How do you grip a helical surface where greasy side chains sit right beside charged and hydrogen-bonding ones? That is the problem posed by this site on CCR4-NOT transcription complex subunit 9. Every structure and binding verdict here comes from computation rather than experiment.

The target sequence: VATFILQKILLDDTGLAYICQTYERFSHVAMILGKMVLALSKDPSARLLKHVVRCYLRLSDNPRAKEALRQCLPDQLKDSTFLPVLKDDNTTKRWLSQLIKNLQEPGLADPRTIAMPQ

The starting design, an 85-residue minibinder: SSEEEELIEEEELEIMISVASLLLEVIKDIGMSVEKLERFMDIAEMFQEYVKENKNRMPKKVYKLLMKMLKEAIKVLKEKLKAAQ

Computed backbone of the complex, before any changes:
Amino acid sequence: VATFILQKILLDDTGLAYICQTYERFSHVAMILGKMVLALSKDPSARLLKHVVRCYLRLSDNPRAKEALRQCLPDQLKDSTFLPVLKDDNTTKRWLSQLIKNLQEPGLADPRTIAMPQ
Amino acid sequence: SSEEEELIEEEELEIMISVASLLLEVIKDIGMSVEKLERFMDIAEMFQEYVKENKNRMPKKVYKLLMKMLKEAIKVLKEKLKAAQ
């Protein structure tokens, strides 16, 4: 239930803005989500993982939170840990792929995104 | 199925407390439209109902803390809804 409530807060524009307004608020939410990822790595749940991934994806809509997530996104979301759990969940796989792509795109914000700007 | 005898893990209880605290802070700190206030009221009431249903799955101290925070959240939401109408 807690993850569902957190997702509802984040999906609201006012909730996202509040959480991302200060590093303290963001880091508290990131800690909560990180604990959930760790628990999921030990006792997988496709439903819970879906909520956690959606929360991270929502956070990446905020530019400051997106930058911070490059530093603190749990490695288990970036490696193969959850691939078996997500085998039949195309929606969560897409959300996770989009999240990872969003966090890698600081090069797209770089005006030298061409292969040979140097 | 009845799960009233299975205790909720301490880490999950800590997360519940943190999320209840965050919910209360969001509600207190941000002006909201009537529509948003009603939606957050539904969220707060659902959370309170969950805590009530699981009273026997947590320590009394945790139950009382969660209920105190959620009752305050609902009170603040009712006051803001009244002021917005």

Each trial makes replacements in the running best, and they carry forward only if predicted binding improves. Target residues are marked as such; all others are the binder's.

Would E25A/F47V be preferred over the starting design? No, the start is predicted to bind better. On helix 1, alanine keeps E25's contact with target Y18. On helix 2, F47 spans target V1 and I5, but valine reaches only the latter, and I43 loses touch with target I5. Thinner hydrophobic packing is a plausible cause.

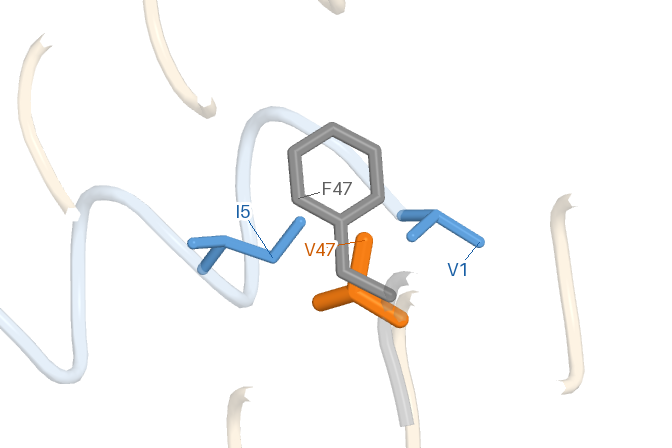
F47V beside target V1 and I5, with the old side chain gray, the new one orange and target residues blue. Here and below, any dashes link polar atoms that lie close in one sampled model; a bond that most other predictions lack is treated as absent in the text.

Would E25W/F40H help or hurt the interaction? It is predicted to hurt badly. E25 originally lies against target Y18 and F40, on helix 2, against target D12. The variant cannot be placed reliably on the target, so there are no new contacts to explain the loss.

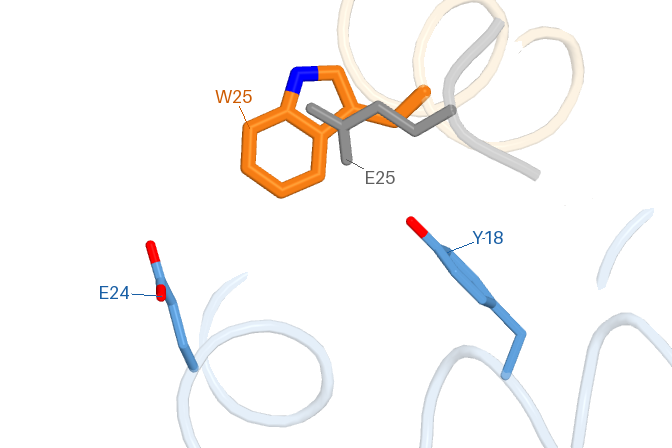
E25W with target Y18 and E24.

How does predicted affinity change with S18G/L22T? It falls. On helix 1, glycine gives up serine's hydrogen bond to target H28 and most of its contact with target I32. Threonine still meets target I19, but brings a hydroxyl to a hydrophobic contact. Either change could be costly.

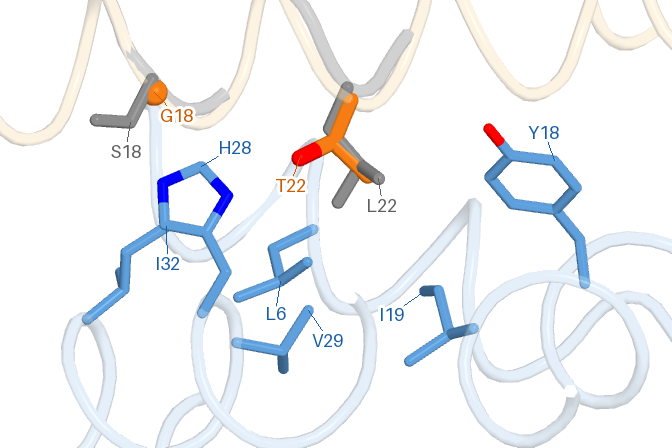
S18G and L22T among target I19, H28 and I32.

What is the binding outcome of K36A/F40W? Predicted binding is about unchanged. Alanine abandons K36's contact with target D12 and its hydrogen bond to target T14. A helical turn away, tryptophan keeps F40's contact with target D12 and extends to target I9 and G15. Gain and loss may cancel.

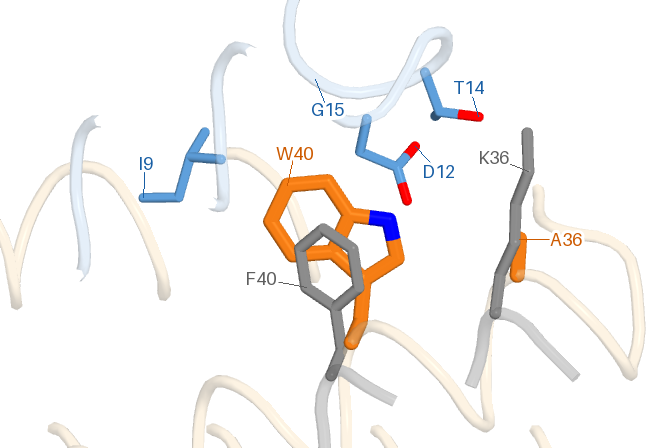
K36A and F40W near target I9, D12, T14 and G15.

Is M16W/E25K/K36F/I43R expected to increase affinity? No, a decrease is expected. W16 settles against target A2, which methionine only grazed, while K25 largely leaves target Y18. F36 touches target D12 and T14 without lysine's hydrogen bond, and R43 retains target I5 and K8. Elsewhere, L23, F40 and M46 lose their packing, suggesting a broader disturbance of the fit.

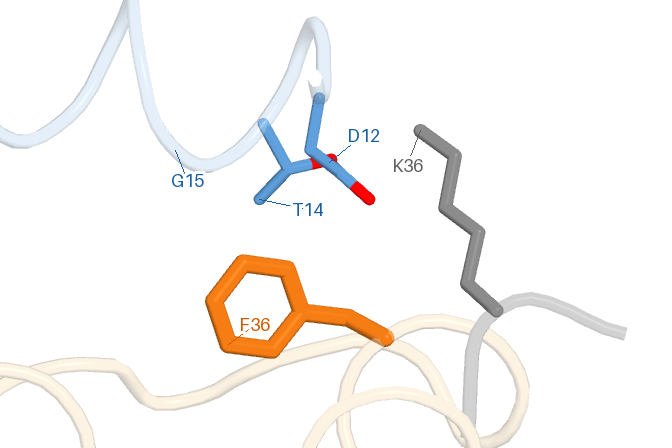
K36F beside target D12, T14 and G15.

True or false: D29N/I30S strengthens binding? True, predicted binding improves, and this becomes the running best. At the end of helix 1, asparagine stays against target Y18 but loses aspartate's salt bridge to target R25. In the loop, serine only brushes target T14 and Y18, where isoleucine packed. L22 gains contact with target I9, but the contacts do not clearly explain the improvement.

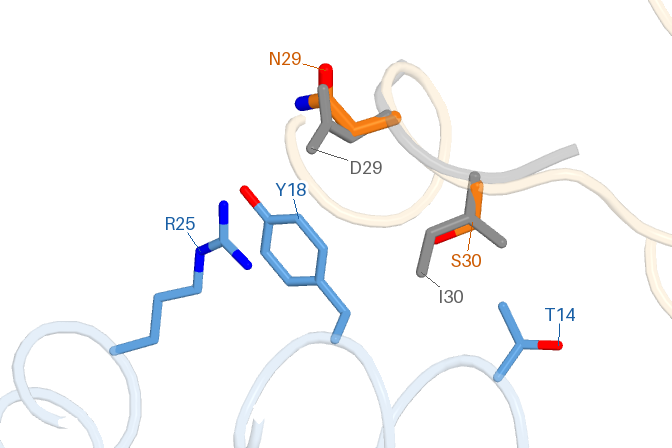
D29N and I30S with target T14, Y18 and R25.

Would F40Y/M46E be preferred over the running best? Yes, it is predicted to bind better, and both replacements stay. Tyrosine keeps a ring against target D12 and adds hydrogen bonds to that residue and the backbone of target G15. Farther along helix 2, glutamate preserves methionine's contact with target F4 and forms a salt bridge to target K8. Both supply matching polar partners, so either could be responsible.

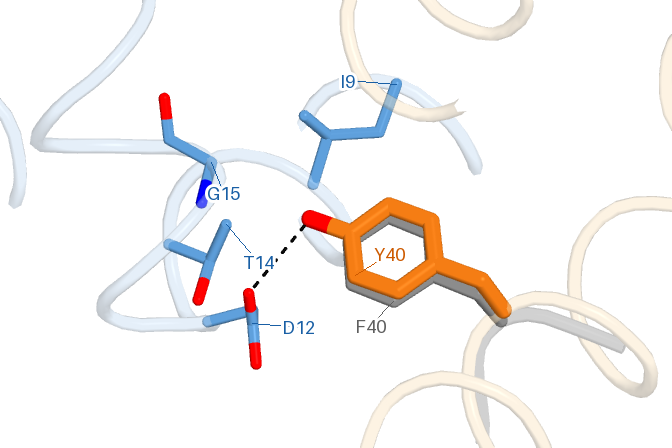
F40Y among target I9, D12, T14 and G15.

Would K36Q/Y50D help or hurt? It helps predicted binding, and the pair carries forward. K36, by now salt-bridged to target D12, gives way to a neutral amide that hydrogen-bonds to it while keeping the bond to target T14. Aspartate takes over Y50's contact with target V1, which F47 no longer reaches. Glutamine may suit this polar patch, though its contribution is not isolated.

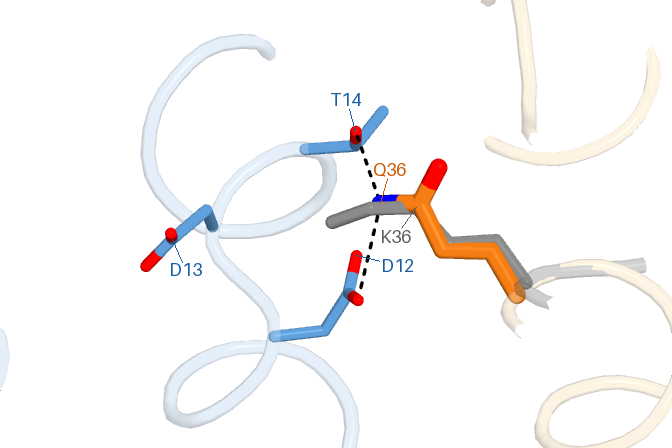
K36Q beside target D12, D13 and T14.

What happens to predicted affinity with E11M/S18G? It holds steady. On helix 1, E11 has no stable partner, whereas methionine reaches target K35 and L38. Glycine largely surrenders serine's packing against target I32. The effects may offset each other, or both may be small.

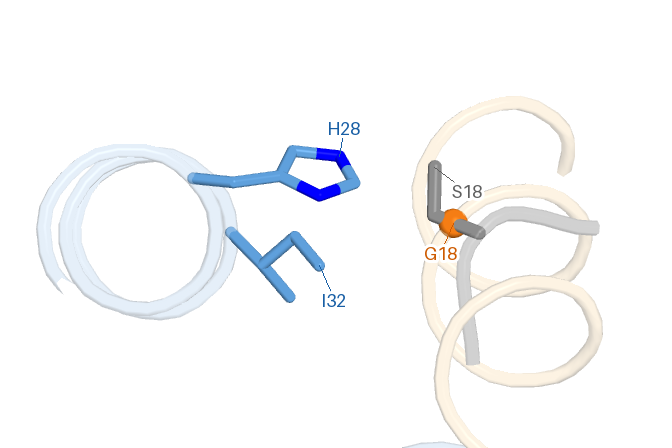
S18G with target H28 and I32.

How does binding fare with E25A/N56S? It is essentially unchanged in the prediction. Alanine loses the hydrogen bond that E25 now makes to target Y18 but still rests against that residue, so the bond seems dispensable. Loop position 56 has no lasting contact with either side chain.

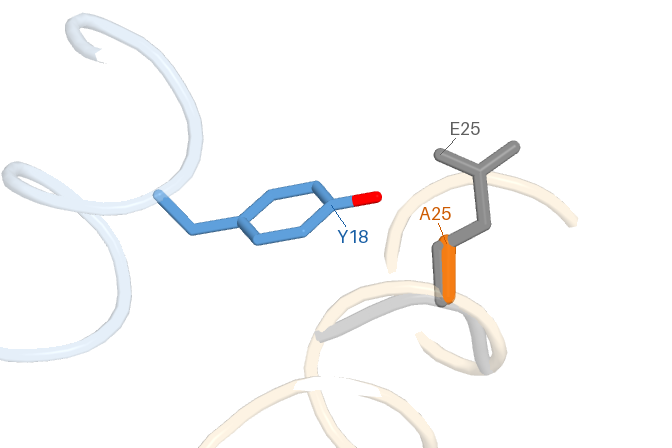
E25A beside target Y18.

Is E25A/R39G expected to increase affinity? No, little change is expected. A25 again keeps the packing against target Y18, while glycine on helix 2 erases R39's salt bridge to target D12. E11 picks up contact with target K35. The bridge may matter little because Q36 and Y40 also engage target D12.

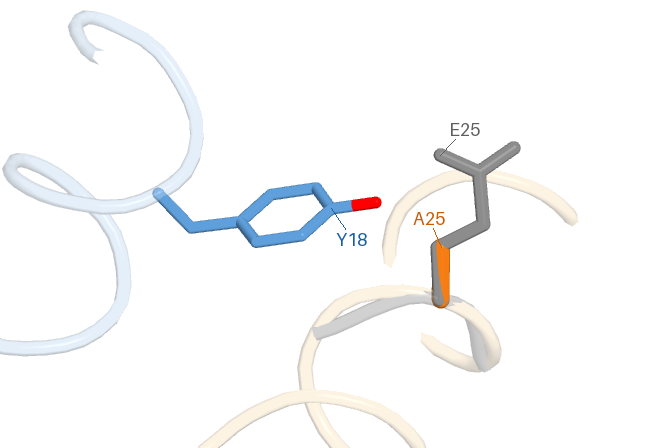
E25A and target Y18.

True or false: V26F/E46F strengthens binding? False; modelled binding stays about level. On helix 1, F26 extends valine's contact with target Y18 to target I9, T14 and G15. F46 lies against target V1 and F4 but forfeits the salt bridge to target K8. F47 regains target V1, while V19 loses target L6 and E25 loses target Y18. The rings appear to trade old contacts for new ones.

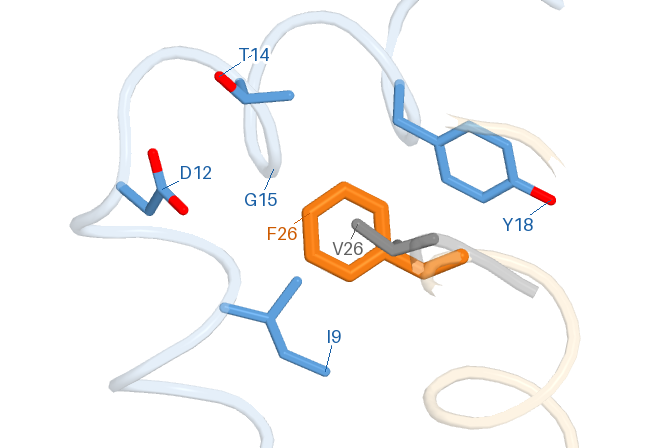
V26F among target I9, T14, G15 and Y18.

Would E11M/S18G/L22V/M32L be preferred over the running best? Yes, it is predicted to bind better, and all four replacements are kept. M11 lies along target K35, L38 and A39, while G18 scarcely meets the target. V22 keeps target I19 and swaps target Y18 for target V29; in the loop, L32 retains methionine's contact with target T14. N29 gains a hydrogen bond to target Y18, and E46 leaves target F4. Since E11M/S18G alone makes no real difference, the gain probably depends on L22V, M32L or both, perhaps in concert with that pair.

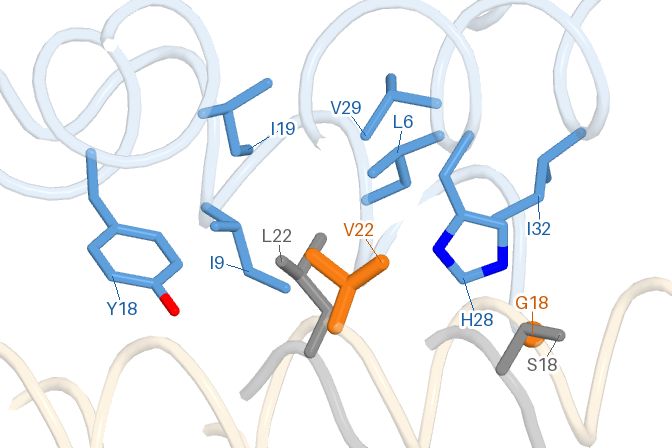
L22V and S18G near target Y18, I19, H28, V29 and I32.

Would I15W/V19I help or hurt? Neither, really, according to the prediction. On helix 1, W15 keeps target M36 and exchanges target K35 for target A39 and L48. I19 adds target I32 to valine's contacts with target A2, I5 and L6. Some packing appears elsewhere, but M11 loses target L38 and V22 loses target V29, which may offset the gains.

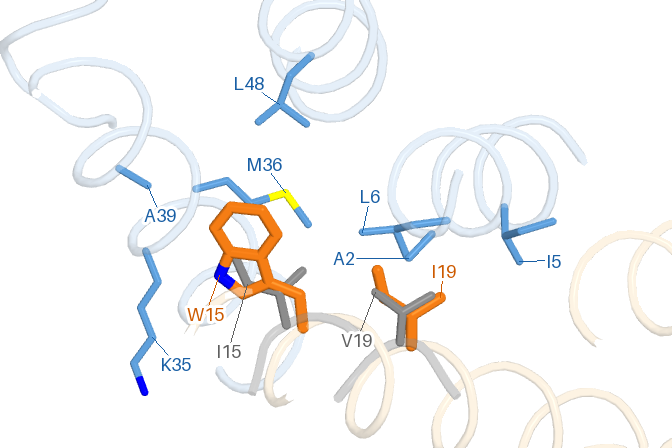
I15W and V19I among target A2, I5, L6, M36, A39 and L48.

How does predicted affinity respond to V19M/Y40S? It falls sharply. V19 had nestled against target A2, I5 and L6, and Y40 had both packed against and hydrogen-bonded to target D12. No trustworthy bound arrangement emerges for the variant. Methionine may crowd the hydrophobic patch, or serine may leave a gap where the ring sat.

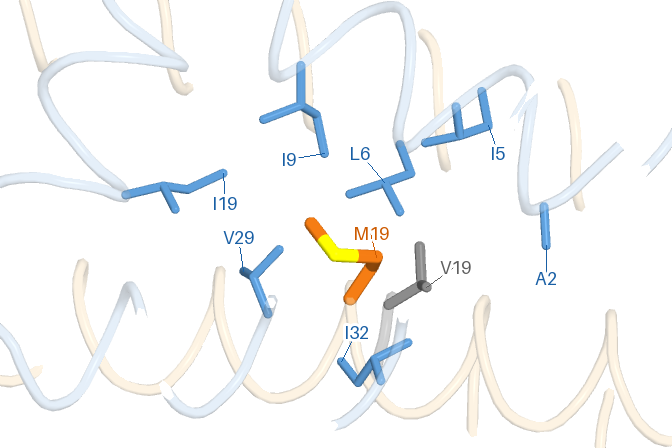
V19M with target A2, I5, L6 and I32.

What is the binding outcome of M11I/E46L? Computed binding is much the same. Isoleucine covers target K35, L38 and A39 just as methionine does. Leucine exchanges the salt bridge to target K8 for packing against target F4, suggesting that position 46 can use either kind of chemistry.

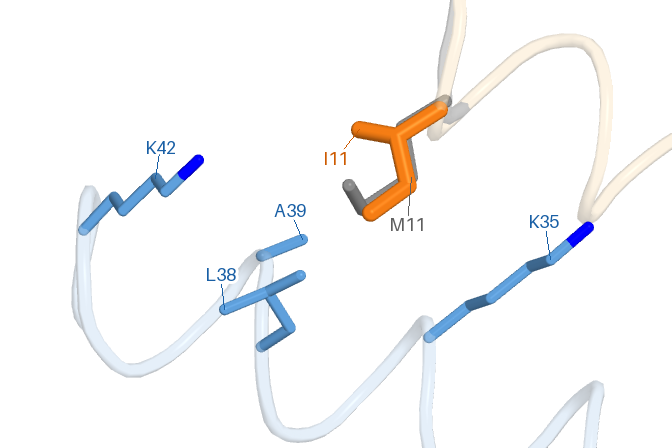
M11I beside target K35, L38, A39 and K42.

The best design overall comes from the thirteenth trial and is predicted to bind far better than the start. It carries E11M/S18G/L22V/D29N/I30S/M32L/K36Q/F40Y/M46E/Y50D.

Its sequence: SSEEEELIEEMELEIMIGVASVLLEVIKNSGLSVEQLERYMDIAEEFQEDVKENKNRMPKKVYKLLMKMLKEAIKVLKEKLKAAQ

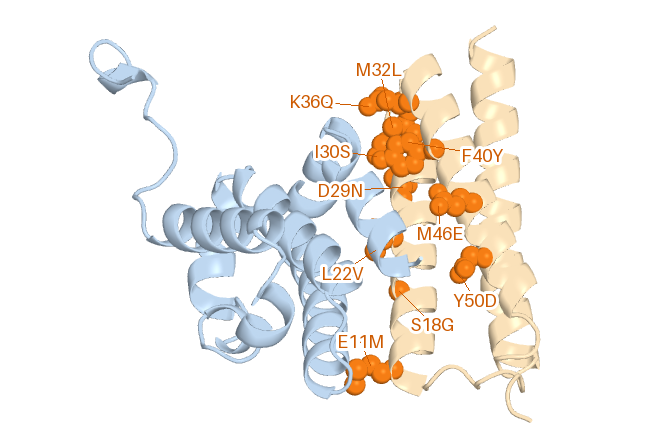
The whole final complex, with the target pale blue, the binder pale orange and side chains that differ from the start as orange spheres.

The predictions favor a hydrophobic face shared between two helices. On helix 1, M11 and I15 cover the region from target K35 to A39, V19 meets target A2, I5 and L6, V22 meets target I19 and V29, and L23 meets target I9. On helix 2, I43 and F47 cover target I5. Around this face, they favor matched polar groups: N29 for target Y18, and Q36 and Y40 for the patch around target D12 and T14. Position 46 accepts either an acid facing target K8 or a hydrophobe facing target F4, and the charges of E25 and R39 appear optional.

The cautions are less certain, because replacements come in groups. The predictions favor keeping a large aromatic ring at position 40, since both of the steepest losses put a smaller polar residue there. They also argue against a polar side chain at 22, a shortened one at 47 and methionine at 19, while extra bulk at 15 or 26 brings new contacts with no evident gain in predicted binding.